User: The target is small ribosomal subunit protein bS6 from Spirochaetales.

Target sequence: MRKYEFMVVFNTNEDKYNAGLESVKKILSDAGVVVEEEKPYGDRDLCYEIKKEKKGRYILFNIQAAPEKIIEIDRLVKLNTNVLTFMFVRVEK

Starting nanobody, numbered sequentially: QVQLQESGGGLVQTGGSLRLSCKASGRTFSIKAMAWSRQAPGKQREFVASIERSDGRTYYSGSVKGRFTVSRDNAKETVYLQMNDLKPEDSAVYYCAASRFAIASSDDDFYDYWGRGTQVTVSS

Predicted structure:
């Protein structure tokens, strides 16, 4: 198990946000991910449009995950239309 | 952890040019994006430009687009801001910033590391 910072940018429409958040949490749970912290980073203006959106709702997940699961999570989250973009950052020792 | 050092500020006439540099040192492998912001006296700090580490994608505020160019030398861990056609309203302290995330935000609290700033003064 390794520590990751997982930043996800959701649609700001409340229904789409809730659906996207629920889907991401399920993906993490199914992959055996331990969520240490879920930090809201707020609704922010994007530097460029993503999926026709000019704003995004940023959530940071501080997680522990098996490194081999990150590829699977990446692929599944990419399929979520309510997620505008996301990024994993491995926490180095 | 990460230290940022700006240089290249100074006094310049309206219509002139300056090139700012920001050298990153320390644990620079964790940096995914670097940016420039500026703060004039009595004003809030405002985003100027940014560059992503991986693909070199750049973003500019509307007030500087077409006049300023951000670029990066990855080997030197240095980001540059070429400022052309300077105007008195460009006078400010210019700050270098860096983030561990390369995700499309111009907000100040998105950046983890900040330099001390360098003064740019444009005389009329």
């Amino acid at each position: 198990m390794r520590k990751y910072e997982f930043m996800v940018v959701f649609n700001t429409n409340e229904d789409k946000y809730n659906a996207g958040l629920e889907s991401v949490k399920k993906i993490l749970s199914d992959a055996g991910v331990v969520v240490e912290e879920e930090k809201p980073y707020g609704d922010r203006d994007l530097c460029y449009e993503i999926k026709k959106e000019k704003k995004g709702r940023y959530i940071l997940f501080n997680i522990q995950a098996a490194p081999e699961k990150i590829i699977e999570i990446d692929r599944l989250v990419k399929l979520n239309t309510n997620v505008l973009t996301f990024m994993f950052v491995r926490v180095e020792k | 952890q990460v230290q940022l050092q700006e240089s290249g500020g100074g006094l310049v006439q309206t219509g002139g040019s300056l090139r700012l540099s920001c050298k990153a040192s320390g644990r620079t492998f964790s940096i995914k994006a670097m940016a420039w912001s500026r703060q004039a006296p009595g004003k809030q700090r405002e985003f100027v430009a940014s560059i992503e580490r991986s693909d070199g994608r750049t973003y500019y505020s509307g007030s500087v687009k077409g006049r300023f160019t951000v670029s990066r030398d990855n080997a030197k861990e240095t980001v540059y801001l070429q400022m052309n056609d300077l105007k008195p309203e460009d006078s400010a302290v210019y700050y270098c910033a860096a983030s561990r995330f390369a995700i499309a935000s111009s907000d100040d609290d998105f950046y983890d590391y900040w330099g001390r700033g360098t003064q740019v003064t444009v005389s009329s």

Expert: All structures and binding changes here are computed predictions, unconfirmed by measurement.

User: What does Glu52Lys in the binder's CDR2 do?

Expert: It is predicted to weaken binding. Glu52 has no steady target contact, yet with lysine the complex cannot be modelled confidently. The charge reversal may be responsible, but the contacts don't show how.

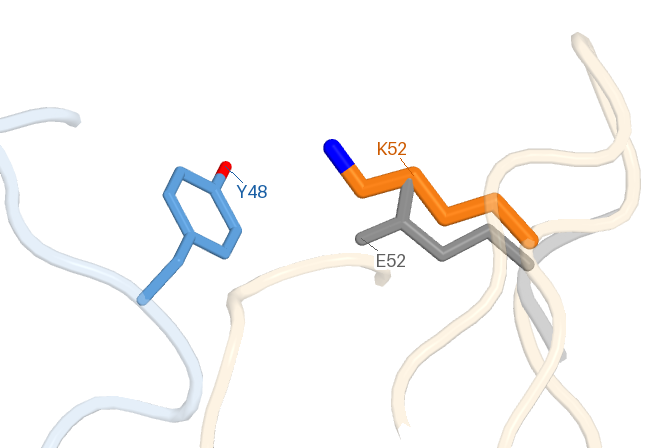
Glu52Lys near target Tyr48, with the old side chain gray, the new one orange and the target's residues blue. In every panel, a dashed line is a polar contact in that particular model; some don't hold up in repeat predictions, and the text doesn't count them.

User: And Asp55Ser, in the same loop?

Expert: Predicted affinity rises, making this candidate the current lead. Neither aspartate nor serine touches the target steadily, so the contacts leave the gain unexplained.

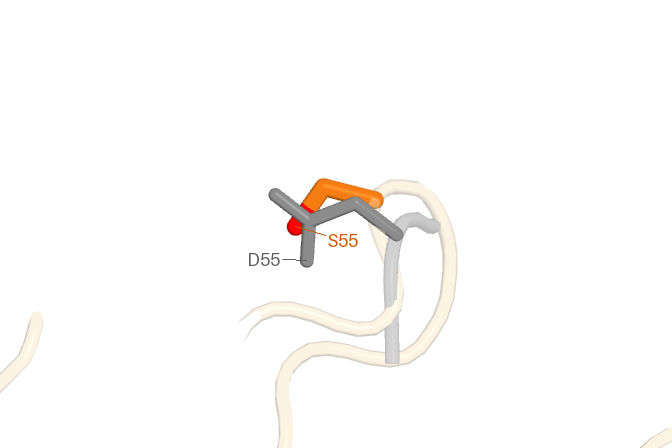
Asp55Ser, with no target residue close enough to draw.

User: What about Arg57Leu, also in CDR2?

Expert: It comes out behind the current lead in the prediction. Arg57 hydrogen-bonds to target Tyr48, which leucine's side chain cannot do, and the candidate has no reliable modelled position. That polar link may help seat the loop.

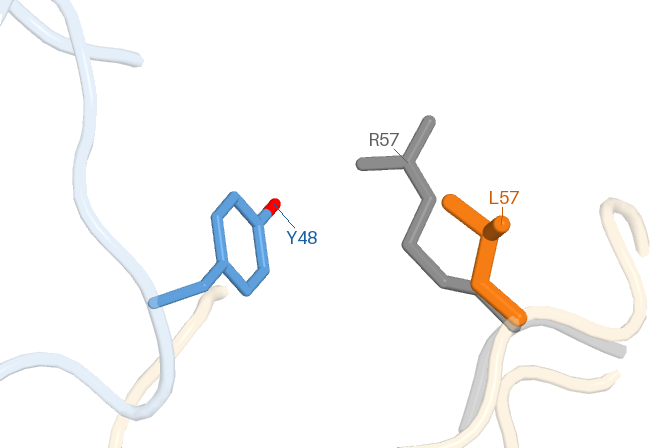
Arg57Leu beside target Tyr48.

User: How does Asp109Gln in CDR3 fare?

Expert: Predicted binding is about level, so Asp109 stays. Its salt bridge with target Arg44 becomes a hydrogen bond, and glutamine also rests against target Tyr41. Those contacts, with small shifts elsewhere, may offset the lost charge pairing.

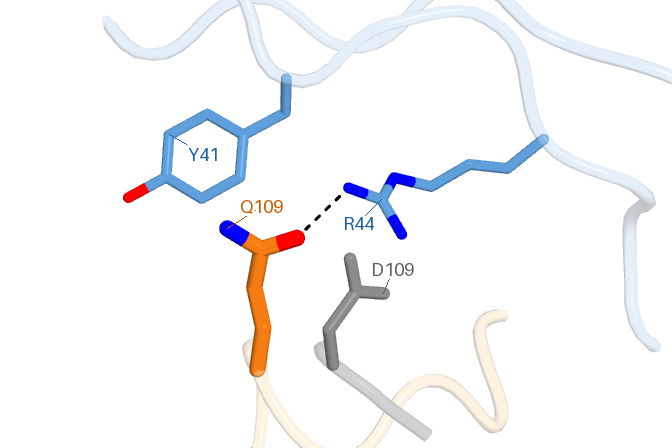
Asp109Gln with target Tyr41 and Arg44.

User: What happens with Ile103Arg in CDR3?

Expert: This is a poorer predicted binder. Ile103 lies against a largely nonpolar patch of target strands: Met7, Val9, Tyr58, Thr85, Phe86 and Met87. Arginine hydrogen-bonds to target Tyr48, Thr85 and Tyr58 but gives up most of that packing, and binder Ala104 loses its backbone hydrogen bond with target Cys47. The polar contacts apparently cannot repay those losses.

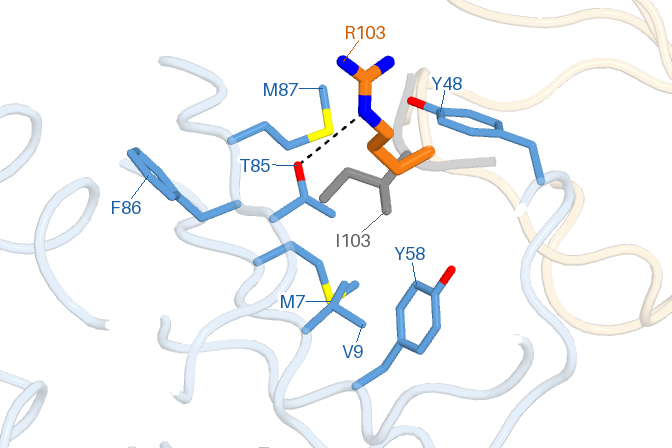
Ile103Arg among target Met7, Val9, Tyr48, Tyr58, Thr85, Phe86 and Met87.

User: And Phe110Trp, further along CDR3?

Expert: Predicted affinity falls. Phe110 sits against target Tyr58, and tryptophan reaches Met7, Tyr41 and Arg44 as well. However, binder Ala104 loses its contacts with target Tyr48 and Tyr58, suggesting that the larger ring displaces the loop.

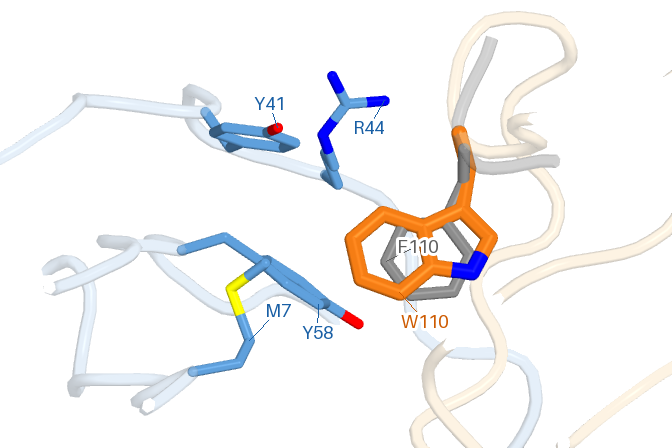
Phe110Trp with target Met7, Tyr41, Arg44 and Tyr58.

User: What does Ser106Trp do in that loop?

Expert: It leaves predicted affinity essentially unchanged and is not kept. Serine's backbone hydrogen bond with target Asp45 gives way to tryptophan lying against target Cys47. Other contacts come and go, in what looks like an even trade.

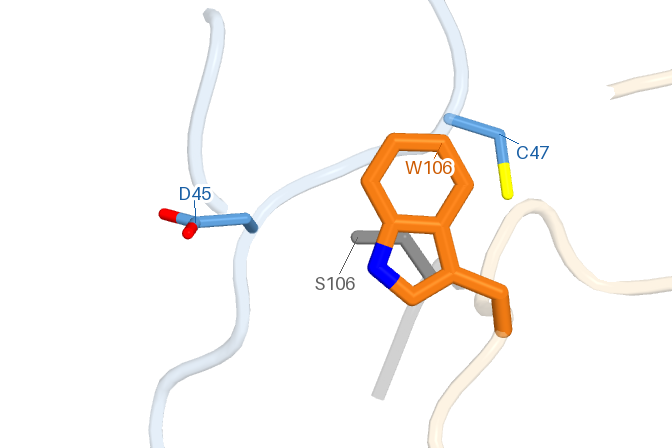
Ser106Trp near target Asp45 and Cys47.

User: How about Ile103Leu?

Expert: It is predicted to bind better and joins Asp55Ser in the current lead. Leucine stays against target Met7, Thr85, Phe86 and Met87, leaves Val9, and trades packing on Tyr58 for a hydrogen bond from its backbone. Binder Arg27 also gains a salt bridge with target Glu92. Leucine's different branching may fit the patch better while keeping it covered by hydrocarbon.

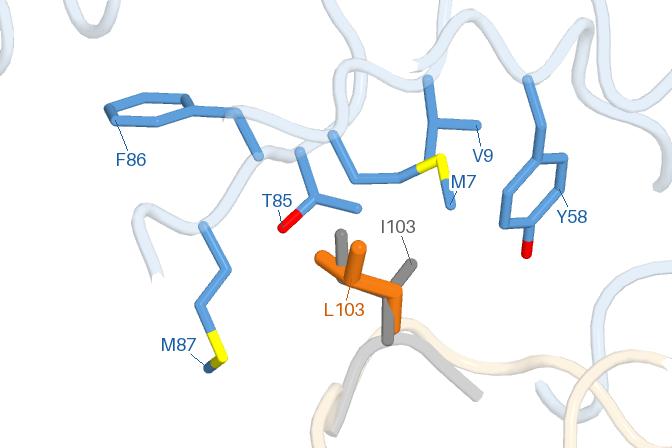
Ile103Leu among target Met7, Val9, Tyr58, Thr85, Phe86 and Met87.

User: What does Phe110Trp do with Leu103 in place?

Expert: It comes out far behind in the prediction. Phe110 here touches target Met7 and Tyr58, whereas tryptophan yields no trustworthy modelled complex. The site probably lacks room for the bigger ring.

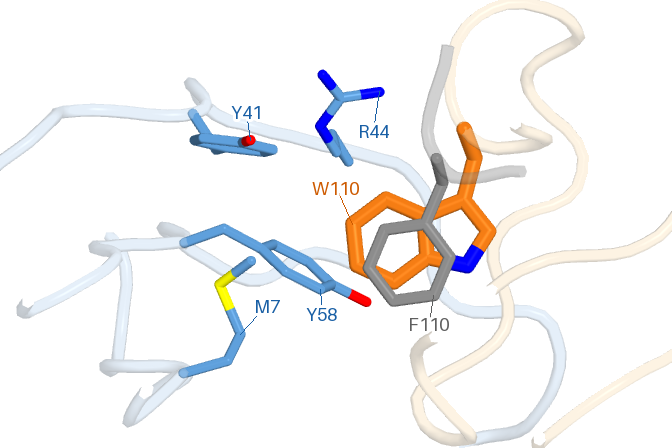
Phe110Trp near target Met7, Tyr41, Arg44 and Tyr58.

User: And Ser105Thr+Ser106Thr in CDR3?

Expert: The pair is predicted to strengthen binding, and both are carried into the current lead. Position 105 keeps its contact with target Tyr58, while 106 goes from grazing target Cys47 to resting against it. Threonine's extra methyl group may improve packing or steady the loop, but neither mutation can be credited alone.

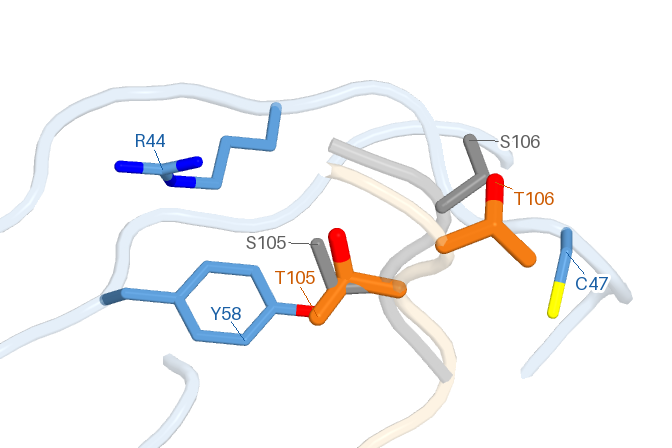
Ser105Thr+Ser106Thr with target Arg44, Cys47 and Tyr58.

User: What about Tyr59Ile in CDR2?

Expert: The prediction is about even, so Tyr59 remains. Tyrosine touches target Cys47, and isoleucine touches both Cys47 and Tyr48. An aromatic ring seems unnecessary for this contact.

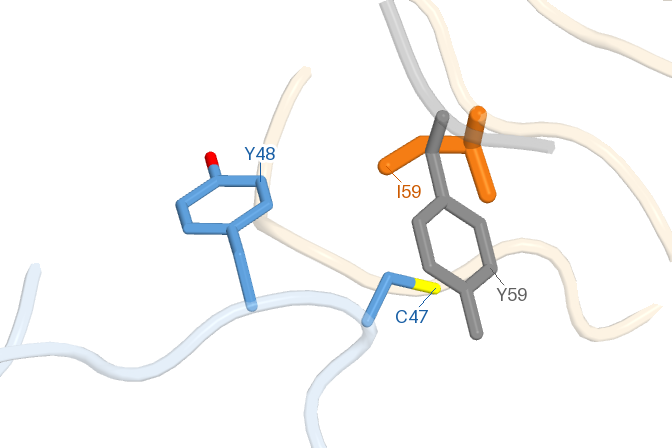
Tyr59Ile beside target Cys47 and Tyr48.

User: How does Glu52Trp compare?

Expert: Predicted affinity holds steady, and Glu52 stays. In the current lead, glutamate hydrogen-bonds to target Tyr48. Tryptophan packs against that residue instead, perhaps a fair exchange, though CDR3 loses contacts with target Thr85 and Arg44.

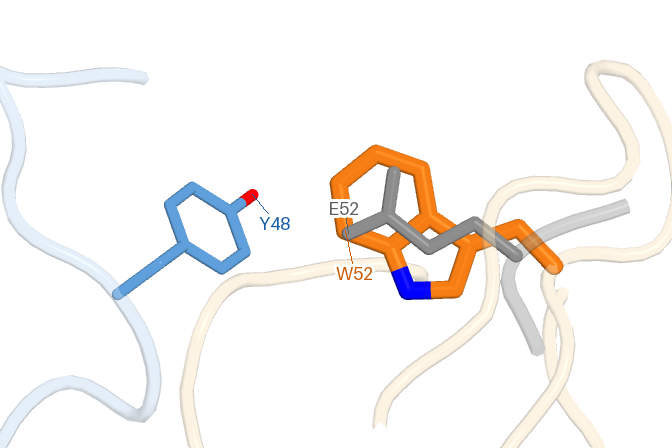
Glu52Trp beside target Tyr48.

User: And Ala102Leu in CDR3?

Expert: It is a much poorer predicted binder. Like alanine, leucine only brushes target Met87. Meanwhile, binder Glu52 and Arg57 lose target Tyr48, and binder Leu103 loses target Thr85. The added bulk may shift the loops out of place.

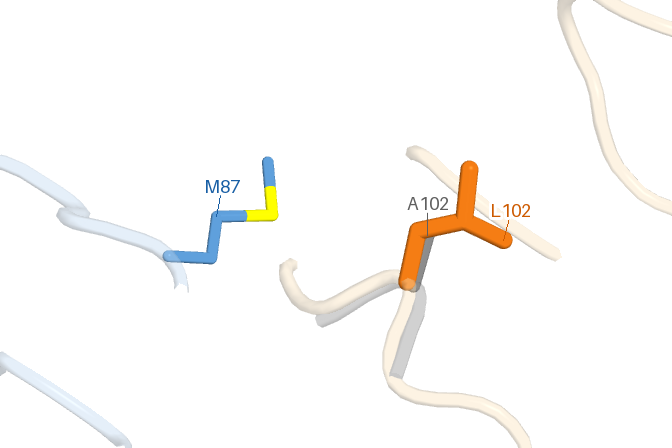
Ala102Leu near target Met87.

User: What does its neighbor do as Phe101Tyr?

Expert: Predicted binding hardly changes, so Phe101 is retained. Both rings lie against target Met7, Met87 and Val89, and tyrosine turns the packing contact with target Glu5 into a hydrogen bond. That bond may only repay the cost of taking the hydroxyl out of water.

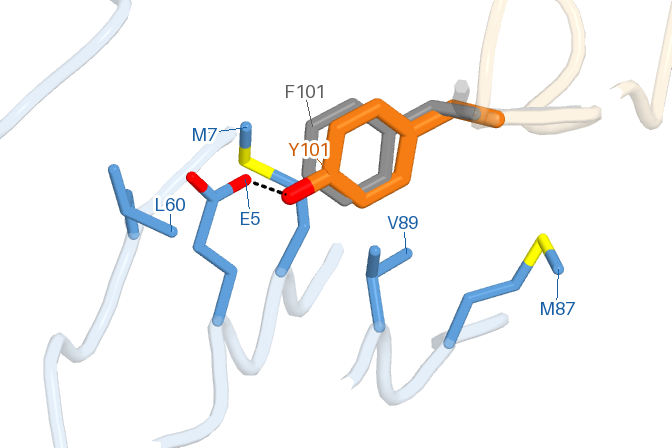
Phe101Tyr with target Glu5, Met7, Leu60, Met87 and Val89.

User: What about Arg100Glu+Leu103Lys in CDR3?

Expert: Predicted affinity falls sharply, and no dependable binding position emerges. Arg100 forms a salt bridge with target Glu5 and touches Val89, so glutamate could bring like charges together. Lysine puts a charge where Leu103 covers the nonpolar patch. Either or both could be responsible.

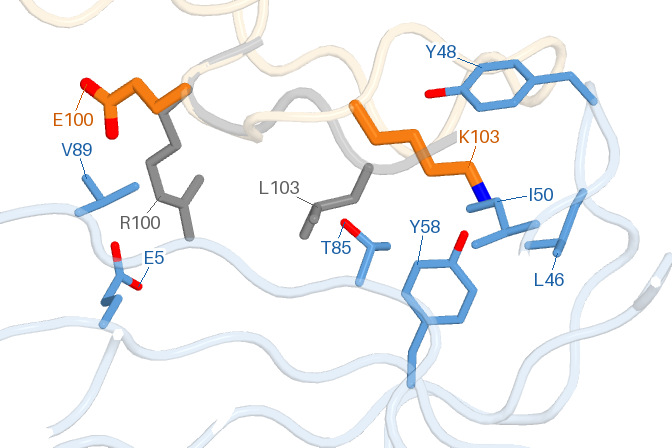
Arg100Glu+Leu103Lys laid onto the earlier design's pose, with target Glu5, Leu46, Tyr48, Ile50, Tyr58, Thr85 and Val89.

User: And Phe110Gly?

Expert: It is predicted to bind far worse. In the current lead, Phe110 nestles against target Met7, Tyr41, Arg44 and Tyr58, while glycine only skims Arg44. Binder Glu52, Leu103 and Thr105 lose contacts too. Together with the tryptophan results, this suggests a site sized for phenylalanine.

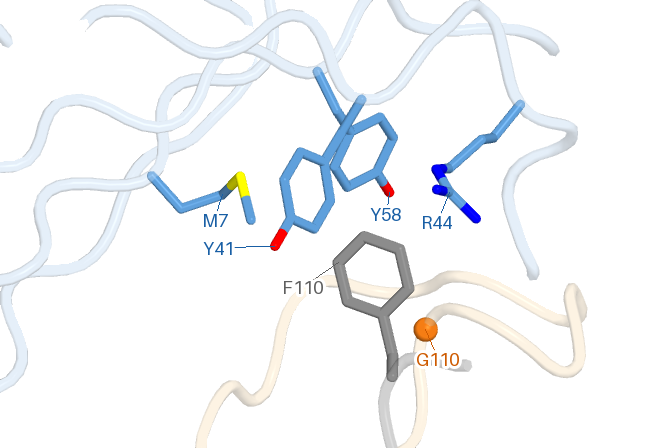
Phe110Gly with target Met7, Tyr41, Arg44 and Tyr58.

User: Which design is best overall?

Expert: The one carrying Asp55Ser+Ile103Leu+Ser105Thr+Ser106Thr. It comes out far ahead of the starting nanobody in the prediction, with moderate confidence in its modelled interface.

Final sequence: QVQLQESGGGLVQTGGSLRLSCKASGRTFSIKAMAWSRQAPGKQREFVASIERSSGRTYYSGSVKGRFTVSRDNAKETVYLQMNDLKPEDSAVYYCAASRFALATTDDDFYDYWGRGTQVTVSS

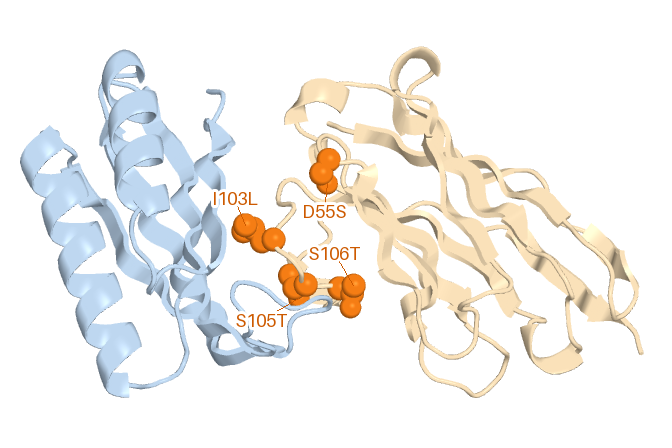
The final complex, with the target pale blue, the binder pale orange and side chains that differ from the start as orange spheres.

User: What does this target want from a binder?

Expert: The predictions favor a CDR3 that covers the nonpolar strand surface around target Met7 and Met87. On the binder, that means phenylalanine or tyrosine at 101, a small residue at 102, leucine at 103 and phenylalanine at 110. Threonines at 105 and 106 are favored as a pair, lying against target Tyr58 and Cys47, while the backbone of binder Ala104 hydrogen-bonds with Cys47.

Around this core, the best model pairs binder Arg100 with target Glu5, and binder Asp107 and Asp109 with target Arg44, though glutamine serves about equally at 109. In CDR2, the predictions favor serine at 55 and keeping Arg57 beside target Tyr48, with some freedom at 52 and 59.

They argue against lysine at 52, leucine at 57 or 102, arginine at 103, tryptophan or glycine at 110, and the combination Arg100Glu+Leu103Lys. Extra contacts appear to be of little use when they unsettle the rest of the loop.